User: What surface does this 73-residue minibinder cover on its target, the SsgA family sporulation/cell division regulator from Pseudonocardia sp. EV170527-09?

Target: MPPSPATPMPKTGDLMPTHGNRRSRVTGLLGSSRCDLAAHHLHPDGRTMPITVRMLWQPRDSAVVTTWFPELVQGPVWFLSVELLAAGCDAPAGLGDVSLIPHPHNPQRAELILVGDSGRACLSLPLPPLRRFLARVPGEHAPEARR

Starting binder: MRLEDLMRANPKLAQLLEENPDLRRHFERAIENPNYALAWMQRDPDDPDRAVFLSARREGDRVRVRMEVRPAA

The two are predicted to dock like this:
């Protein structure tokens, strides 16, 4: 059985940080941050399938989170602004092809809705790890920004 | 369709891309390469009480761009 080729990852640039490199808020500006969210693809027929959503933040692309599905052989890479993700943790945010919507009754979940060529996908995401990931991203994108 | 044509046809988009090089870079990537897509939210430069939502991706040989301005909260 030949091994499948790895899906190309967006380039992180210079350096992939170790997990210890994220202990300091200053160190976060020097290295990339990554999280894998244990999500569920919600099918229209009511079935759910587990899927990993991988998110990568890089200091050289500080305004966006690169988002993809490492389990898919080929699939799109989504550039989602940090502001969009942060807003979507607290209230519905997004437009057209991408929305992040907190679950109205379960504060532990949000739905990421993606619309592509093959249709609409709805992914149930765990909010606690997403919020922890966003808290590691510099720039203080909390709901009320300081000026 | 070329980036210049999109910007000429939509002055608000042109303003956003001219004012934000990071947004412009990701927008260009999304319209040039079908493997990438962009979803973006920022404050409206013309109205601090509003937010601009923008999405872009390539669908085959076509570029799909959506933009909407909504109340910010």
């Amino acid at each position: 059985m030949p091994p499948s080729p790895a899906t190309p990852m967006p380039k992180t640039g210079d350096l992939m940080p170790t997990h210890g490199n994220r202990r300091s808020r200053v160190t976060g500006l020097l290295g990339s941050s990554r999280c894998d969210l244990a999500a569920h693809h919600l099918h229209p027929d009511g079935r759910t399938m587990p899927i990993t959503v991988r998110m990568l933040w890089q200091p050289r692309d500080s305004a966006v989170v690169t988002t993809w599905f490492p389990e898919l052989v080929q699939g799109p890479v989504w550039f989602l602004s940090v502001e969009l993700l942060a807003a979507g943790c607290d209230a519905p945010a997004g437009l057209g092809d991408v929305s992040l919507i907190p679950h109205p009754h379960n504060p532990q979940r949000a739905e990421l809705i993606l619309v592509g060529d093959s249709g609409r996908a709805c992914l149930s995401l765990p909010l606690p790890p997403l919020r922890r990931f966003l808290a590691r991203v510099p720039g203080e994108h909390a709901p009320e920004a300081r000026r | 369709m070329r980036l210049e044509d999109l910007m000429r046809a939509n002055p608000k988009l042109a303003q956003l891309l001219e004012e934000n090089p990071d947004l412009r870079r990701h927008f260009e990537r999304a319209i040039e390469n079908p493997n990438y897509a962009l979803a973006w939210m920022q404050r409206d430069p013309d109205d601090p009480d509003r937010a601009v939502f923008l999405s872009a991706r390539r669908e085959g040989d076509r570029v799909r761009v959506r933009m909407e301005v909504r109340p910010a909260a």

Reply: It covers an exposed strand, target V77 to S81, with neighboring hydrophobic patches and acidic loops. The binder's first strand pairs with it, backbone to backbone. All structures and binding changes here are computed predictions, not laboratory measurements.

User: Taking the best design so far as the baseline, do A37S and F53Y leave the target bound more firmly?

Reply: Yes, more firmly in the prediction, and both carry forward. Binder S37 keeps alanine's strand pairing with target V77 and F79. On the second strand, Y53 still meets target G94 and L95 but leaves L84 and A93, while binder D22 gains contact with target D61 and S62. Neither substitution can be credited alone.

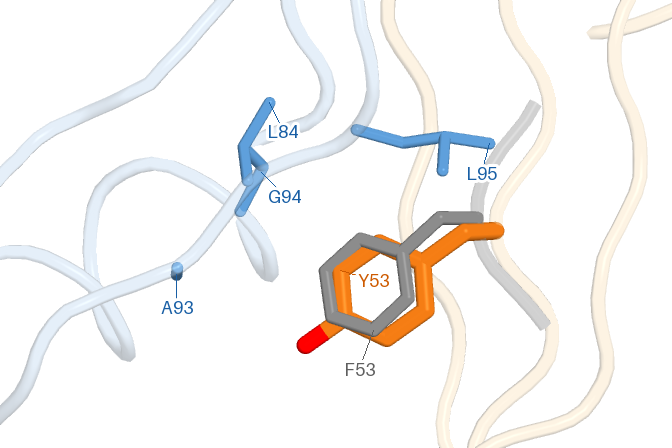
F53Y beside target L84, A93, G94 and L95, with the old side chain gray, the new orange and target residues blue. Dashes in these pictures mark polar contacts in a single prediction; the discussion ignores those that don't recur across predictions.

User: Identify the impact of D22T, M67K and E68W on binding strength.

Reply: Predicted strength decreases, so the baseline stays. In the third helix, T22 loses aspartate's hydrogen bonds to the target backbone at S62 and A63. On the third strand, position 67 remains off the interface and W68 meets target L95 as glutamate does, but binder R70 loses its bond to target G94. The missing hydrogen bonds may explain the decline.

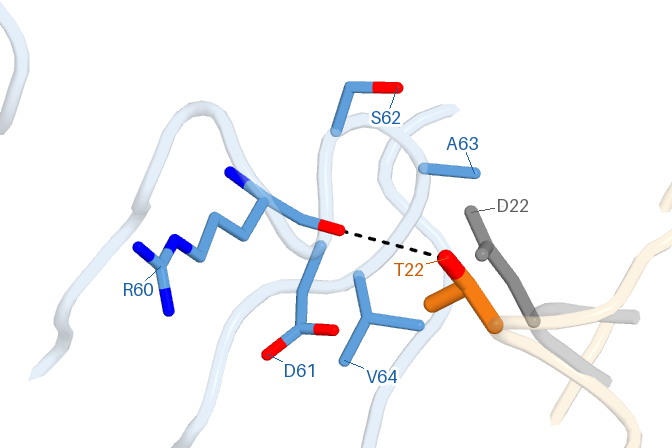
D22T beside target D61, S62 and A63.

User: Should the N35R variant be considered a downgrade?

Reply: No, it is a predicted upgrade and becomes the baseline. This loop residue keeps its hydrogen bonds to target G75 and V77, and the longer arginine also reaches target Q74. That packing plausibly helps, although binder R64 loses its salt bridge to target D97.

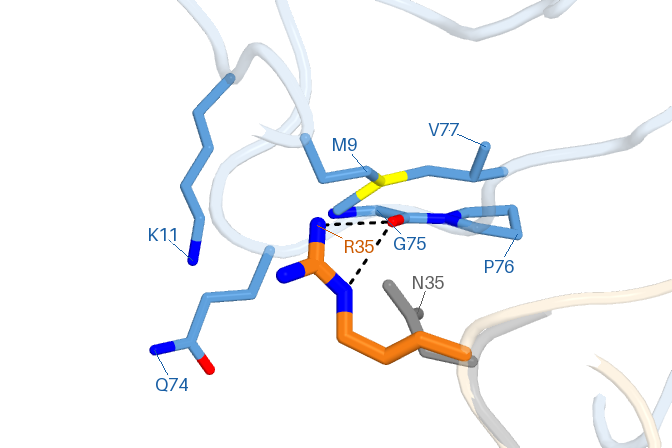
N35R beside target Q74, G75 and V77.

User: Is binding lost with H26A, Q42E and R57N?

Reply: No, modelled binding is preserved, and the baseline stands. Helix residue 26 gives up target D61 and V64 but keeps F79, while strand residue 42 still only grazes target E83. On the second strand, N57 trades salt bridges with target D97 and D117 for a hydrogen bond to D117. New bonds from binder S55 and R64 to target D97 may compensate.

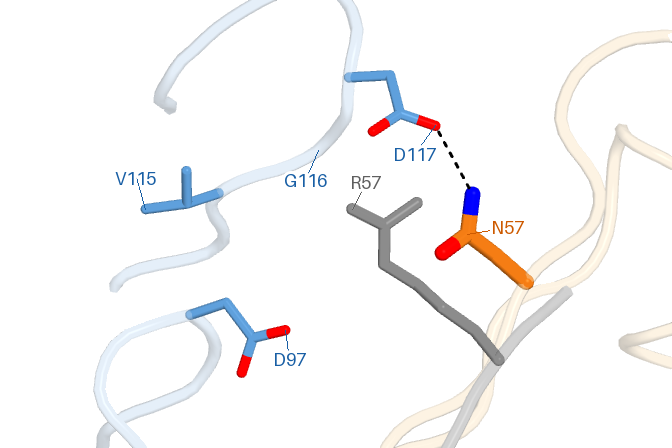
R57N beside target D97, G116 and D117.

User: Should I prioritize Y36P when choosing which binders to make?

Reply: No, deprioritize it; predicted binding falls. This first-strand position shifts from target V77 and F79 to W78 and G116, and binder D22 loses its hydrogen bonds to the target. Proline restricts the backbone, so it probably distorts the pairing strand.

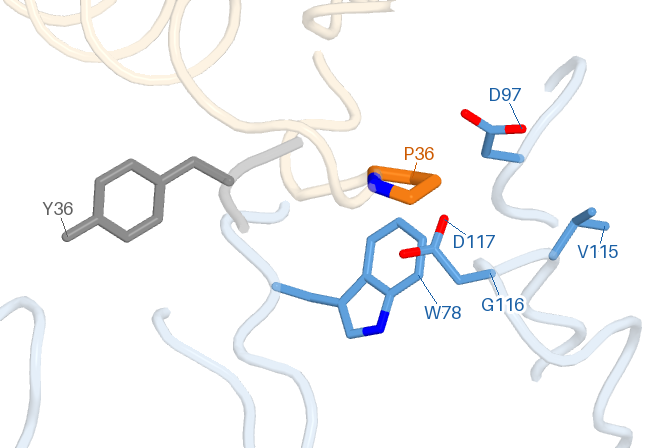
Y36P, with the old binder laid onto the new pose, near target W78 and G116.

User: Does R66L hold the target more firmly than the baseline does?

Reply: No, just as firmly by prediction, so it is not adopted. Either side chain on this third-strand site only brushes target G96. Binder R64 regains its salt bridge to target D97 without evident benefit.

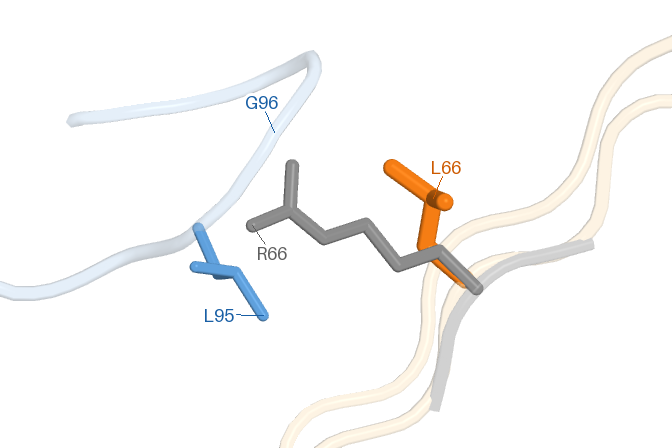
R66L near target L95 and G96.

User: What is the impact of A73Q?

Reply: Computed binding strength is unaffected, and the baseline stays. The binder's last residue skims target A91 and P92 as alanine and only A91 as glutamine, so it is probably too peripheral to matter.

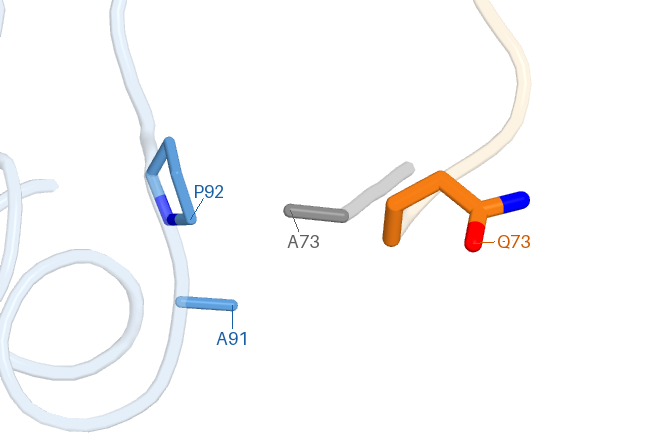
A73Q near target A91 and P92.

User: Is the variant with W40E and R66Q a downgrade?

Reply: Yes, a large predicted downgrade, so it is dropped. First-strand W40 lies against target A63, V64 and S81, whereas glutamate keeps only S81. Binder Q66 picks up target L95, but binder R43 loses target E83. Replacing a broad ring with a charge beside a hydrophobic patch is the likelier cause, though it is not isolated.

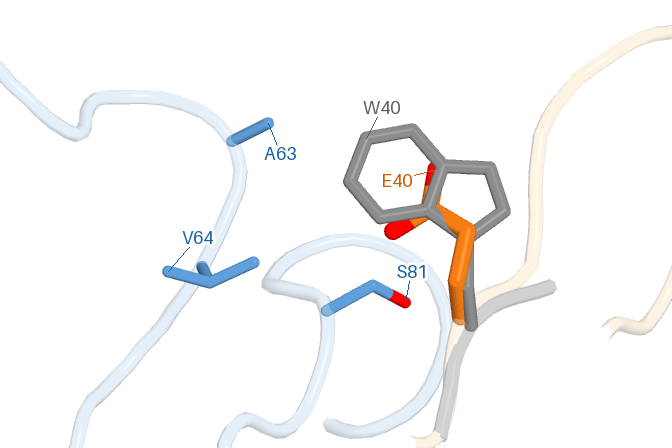
W40E beside target A63, V64 and S81.

User: Is binding lost with R25P and M41S?

Reply: Yes, predicted binding declines sharply, and neither is kept. P25 loses arginine's bonds to target R60 and D61, and may disturb its own helix. First-strand S41 retains the backbone bond to target S81 but loses methionine's packing against target E83, L84 and A87. Either loss could be responsible.

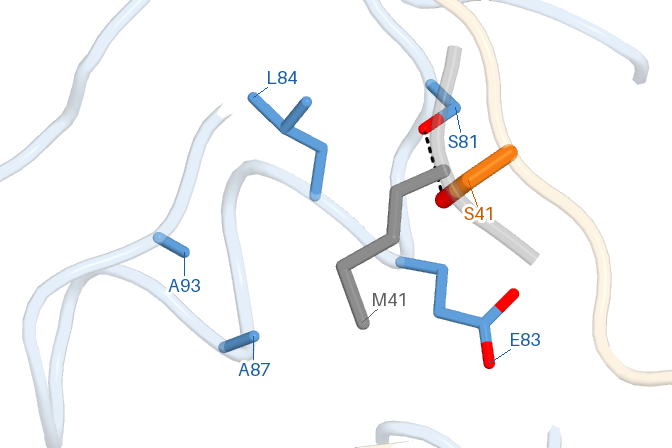
M41S beside target S81, E83, L84 and A87.

User: Should I prioritize the variant with A39G, A51V and R66L?

Reply: Yes; expected binding rises, and all three enter the baseline. Binder G39 keeps the pairing with target F79 and S81 but loses alanine's contact with target V98. Second-strand position 51 stays off the interface, and L66 now rests against target G96. Binder Y53 and R64 gain target A93 and D97, respectively. The sheet may settle differently, but since R66L alone is neutral earlier, the contacts single out no cause.

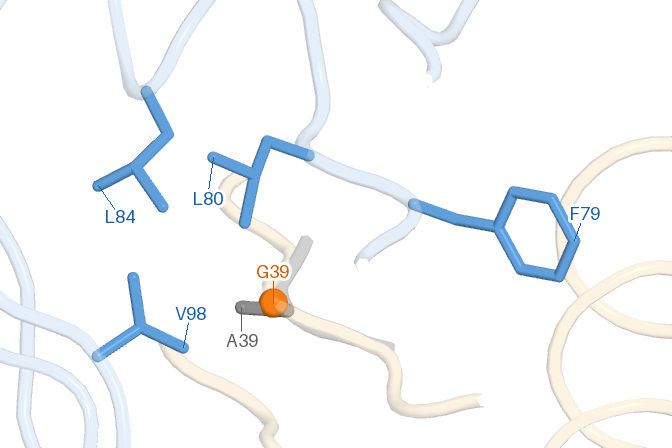
A39G near target F79, L80, L84 and V98.

User: I'm curious whether E32N, Y36A and M41L leave the target bound more firmly.

Reply: No, just as firmly in the model, so the baseline holds. Helix position 32 has no lasting contact either way. Binder A36 keeps target F79 but loses V77, and L41 keeps target E83 and L84 but loses A87. Leucine seemingly preserves enough hydrophobic packing, and the tyrosine ring appears dispensable.

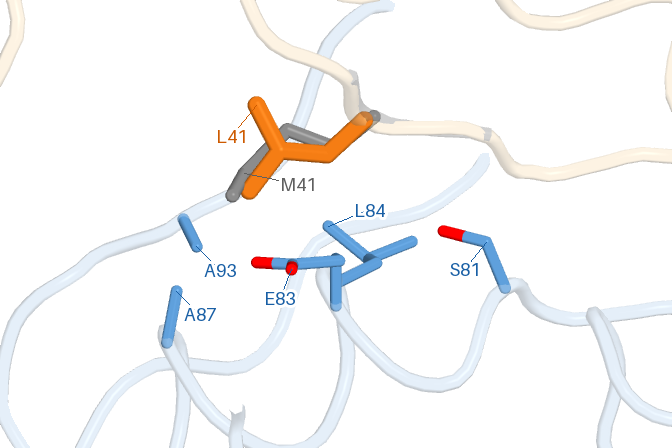
M41L beside target E83, L84 and A87.

User: Identify the impact of R57N with R64F.

Reply: Predicted strength is unaffected, and neither carries forward. Both arginines lose their salt bridges to target D97, and position 57 also loses the one to target D117. N57 hardly reaches the target, and third-strand F64 makes no stable contact. These bridges may add little, or new contacts from binder P34 and E59 to target D117 may compensate.

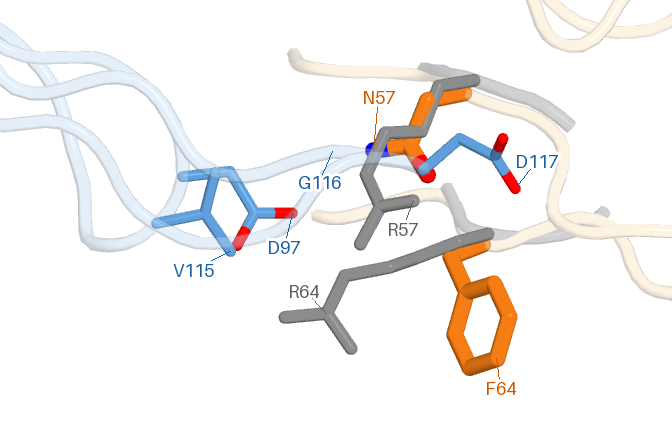
R57N and R64F near target D97, V115, G116 and D117.

User: Would R35Q, M41L and P48A count as a downgrade?

Reply: No, the prediction is essentially a lateral move, leaving the baseline in place. Binder Q35 loses target Q74 but keeps the bonds to G75 and V77, L41 again gives up target A87, and loop position 48 stays clear of the target. Arginine's extra reach thus seems unnecessary in this combination.

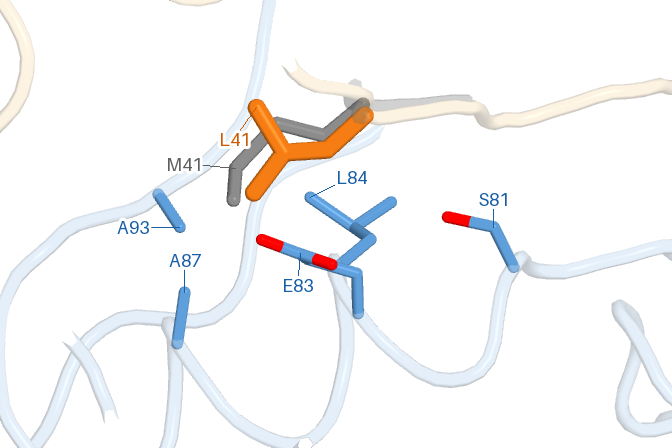
M41L near target S81, E83, L84 and A87.

User: Is binding lost with R35E, Y36I and R64E?

Reply: Yes, modelled binding declines steeply, and the variant is dropped. Binder E35 loses target Q74 and G75, retaining only its backbone pairing with V77. I36 keeps target F79 but loses V77, and E64 puts a negative charge beside target D97 in place of a salt bridge. Other variants tolerate uncharged replacements at each position, so the acids are the likelier culprits.

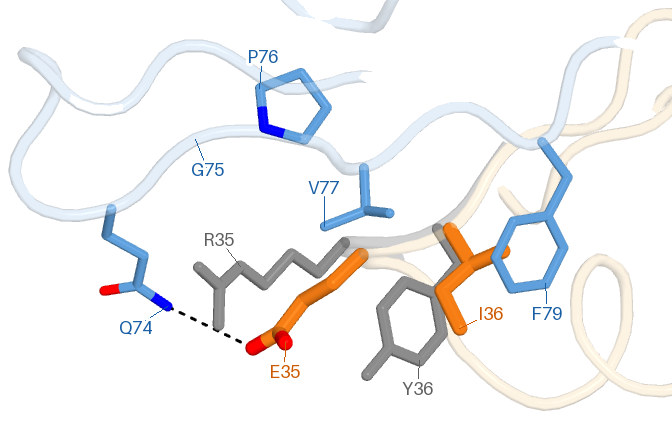
R35E and Y36I beside target Q74, G75, V77 and F79.

User: Should I prioritize R57N alone?

Reply: There is no particular reason to; predicted binding is unchanged, as is the baseline. Asparagine keeps the hydrogen bond to the backbone of target V115 while losing the salt bridges to target D97 and D117, again suggesting that they are dispensable.

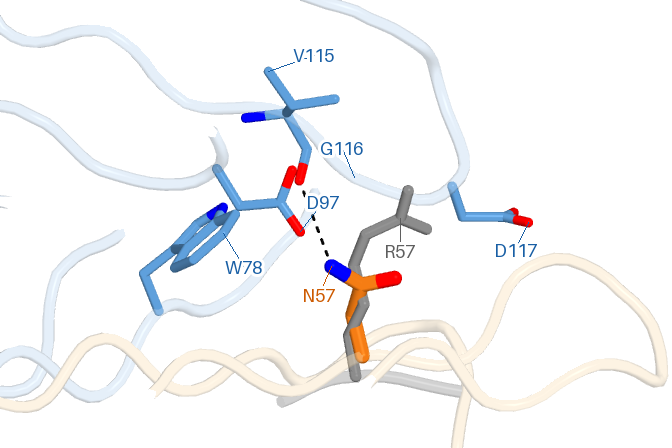
R57N beside target D97, V115 and D117.

User: Does L38Y leave the target bound more firmly?

Reply: No, far less firmly in the prediction, so leucine stays. In the pairing strand, L38 rests on target F79, and tyrosine touches both F79 and V64. The contacts alone don't explain the drop, though the larger, more polar ring may fit this hydrophobic spot poorly.

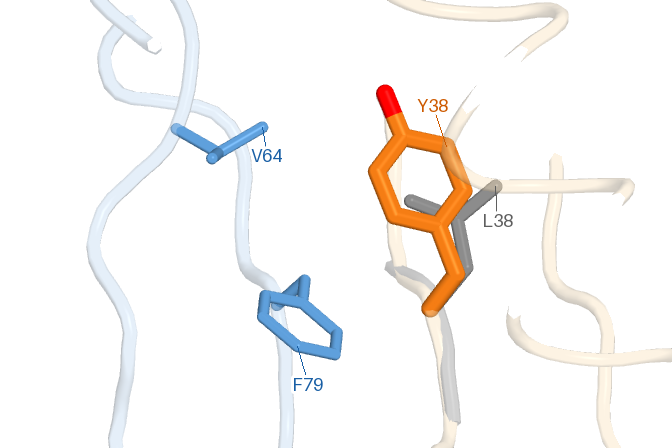
L38Y beside target V64 and F79.

User: Which design comes out best overall?

Reply: The one carrying N35R, S37 from A37S, A39G, A51V, F53Y and R66L. It is predicted to bind far better than the start, with a confidently modelled interface.

Final binder: MRLEDLMRANPKLAQLLEENPDLRRHFERAIENPRYSLGWMQRDPDDPDRVVYLSARREGDRVRVLMEVRPAA

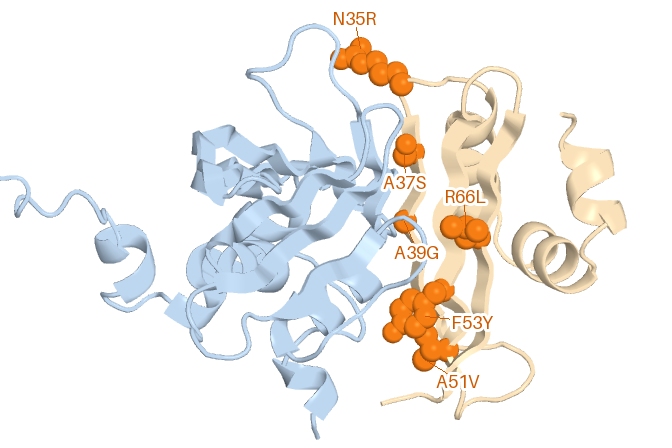
The final complex, with the target pale blue, the binder pale orange and side chains that differ from the start as orange spheres.

User: What does this target want from a binder?

Reply: The predictions favor an undistorted strand whose positions 35, 37 and 39 pair with target V77, F79 and S81, with arginine or glutamine at 35 and small residues at 37 and 39. Hydrophobic side chains appear to support it: leucine at 38 on target F79, tryptophan at 40 over target A63 and V64, and methionine or leucine at 41 against target L84. The salt bridges from binder 57 and 64 look replaceable.

They disfavor proline at binder 36 and tyrosine at 38. From combined substitutions, and so less certainly, they also argue against glutamate at 35, 40 or 64, proline at 25 and serine at 41.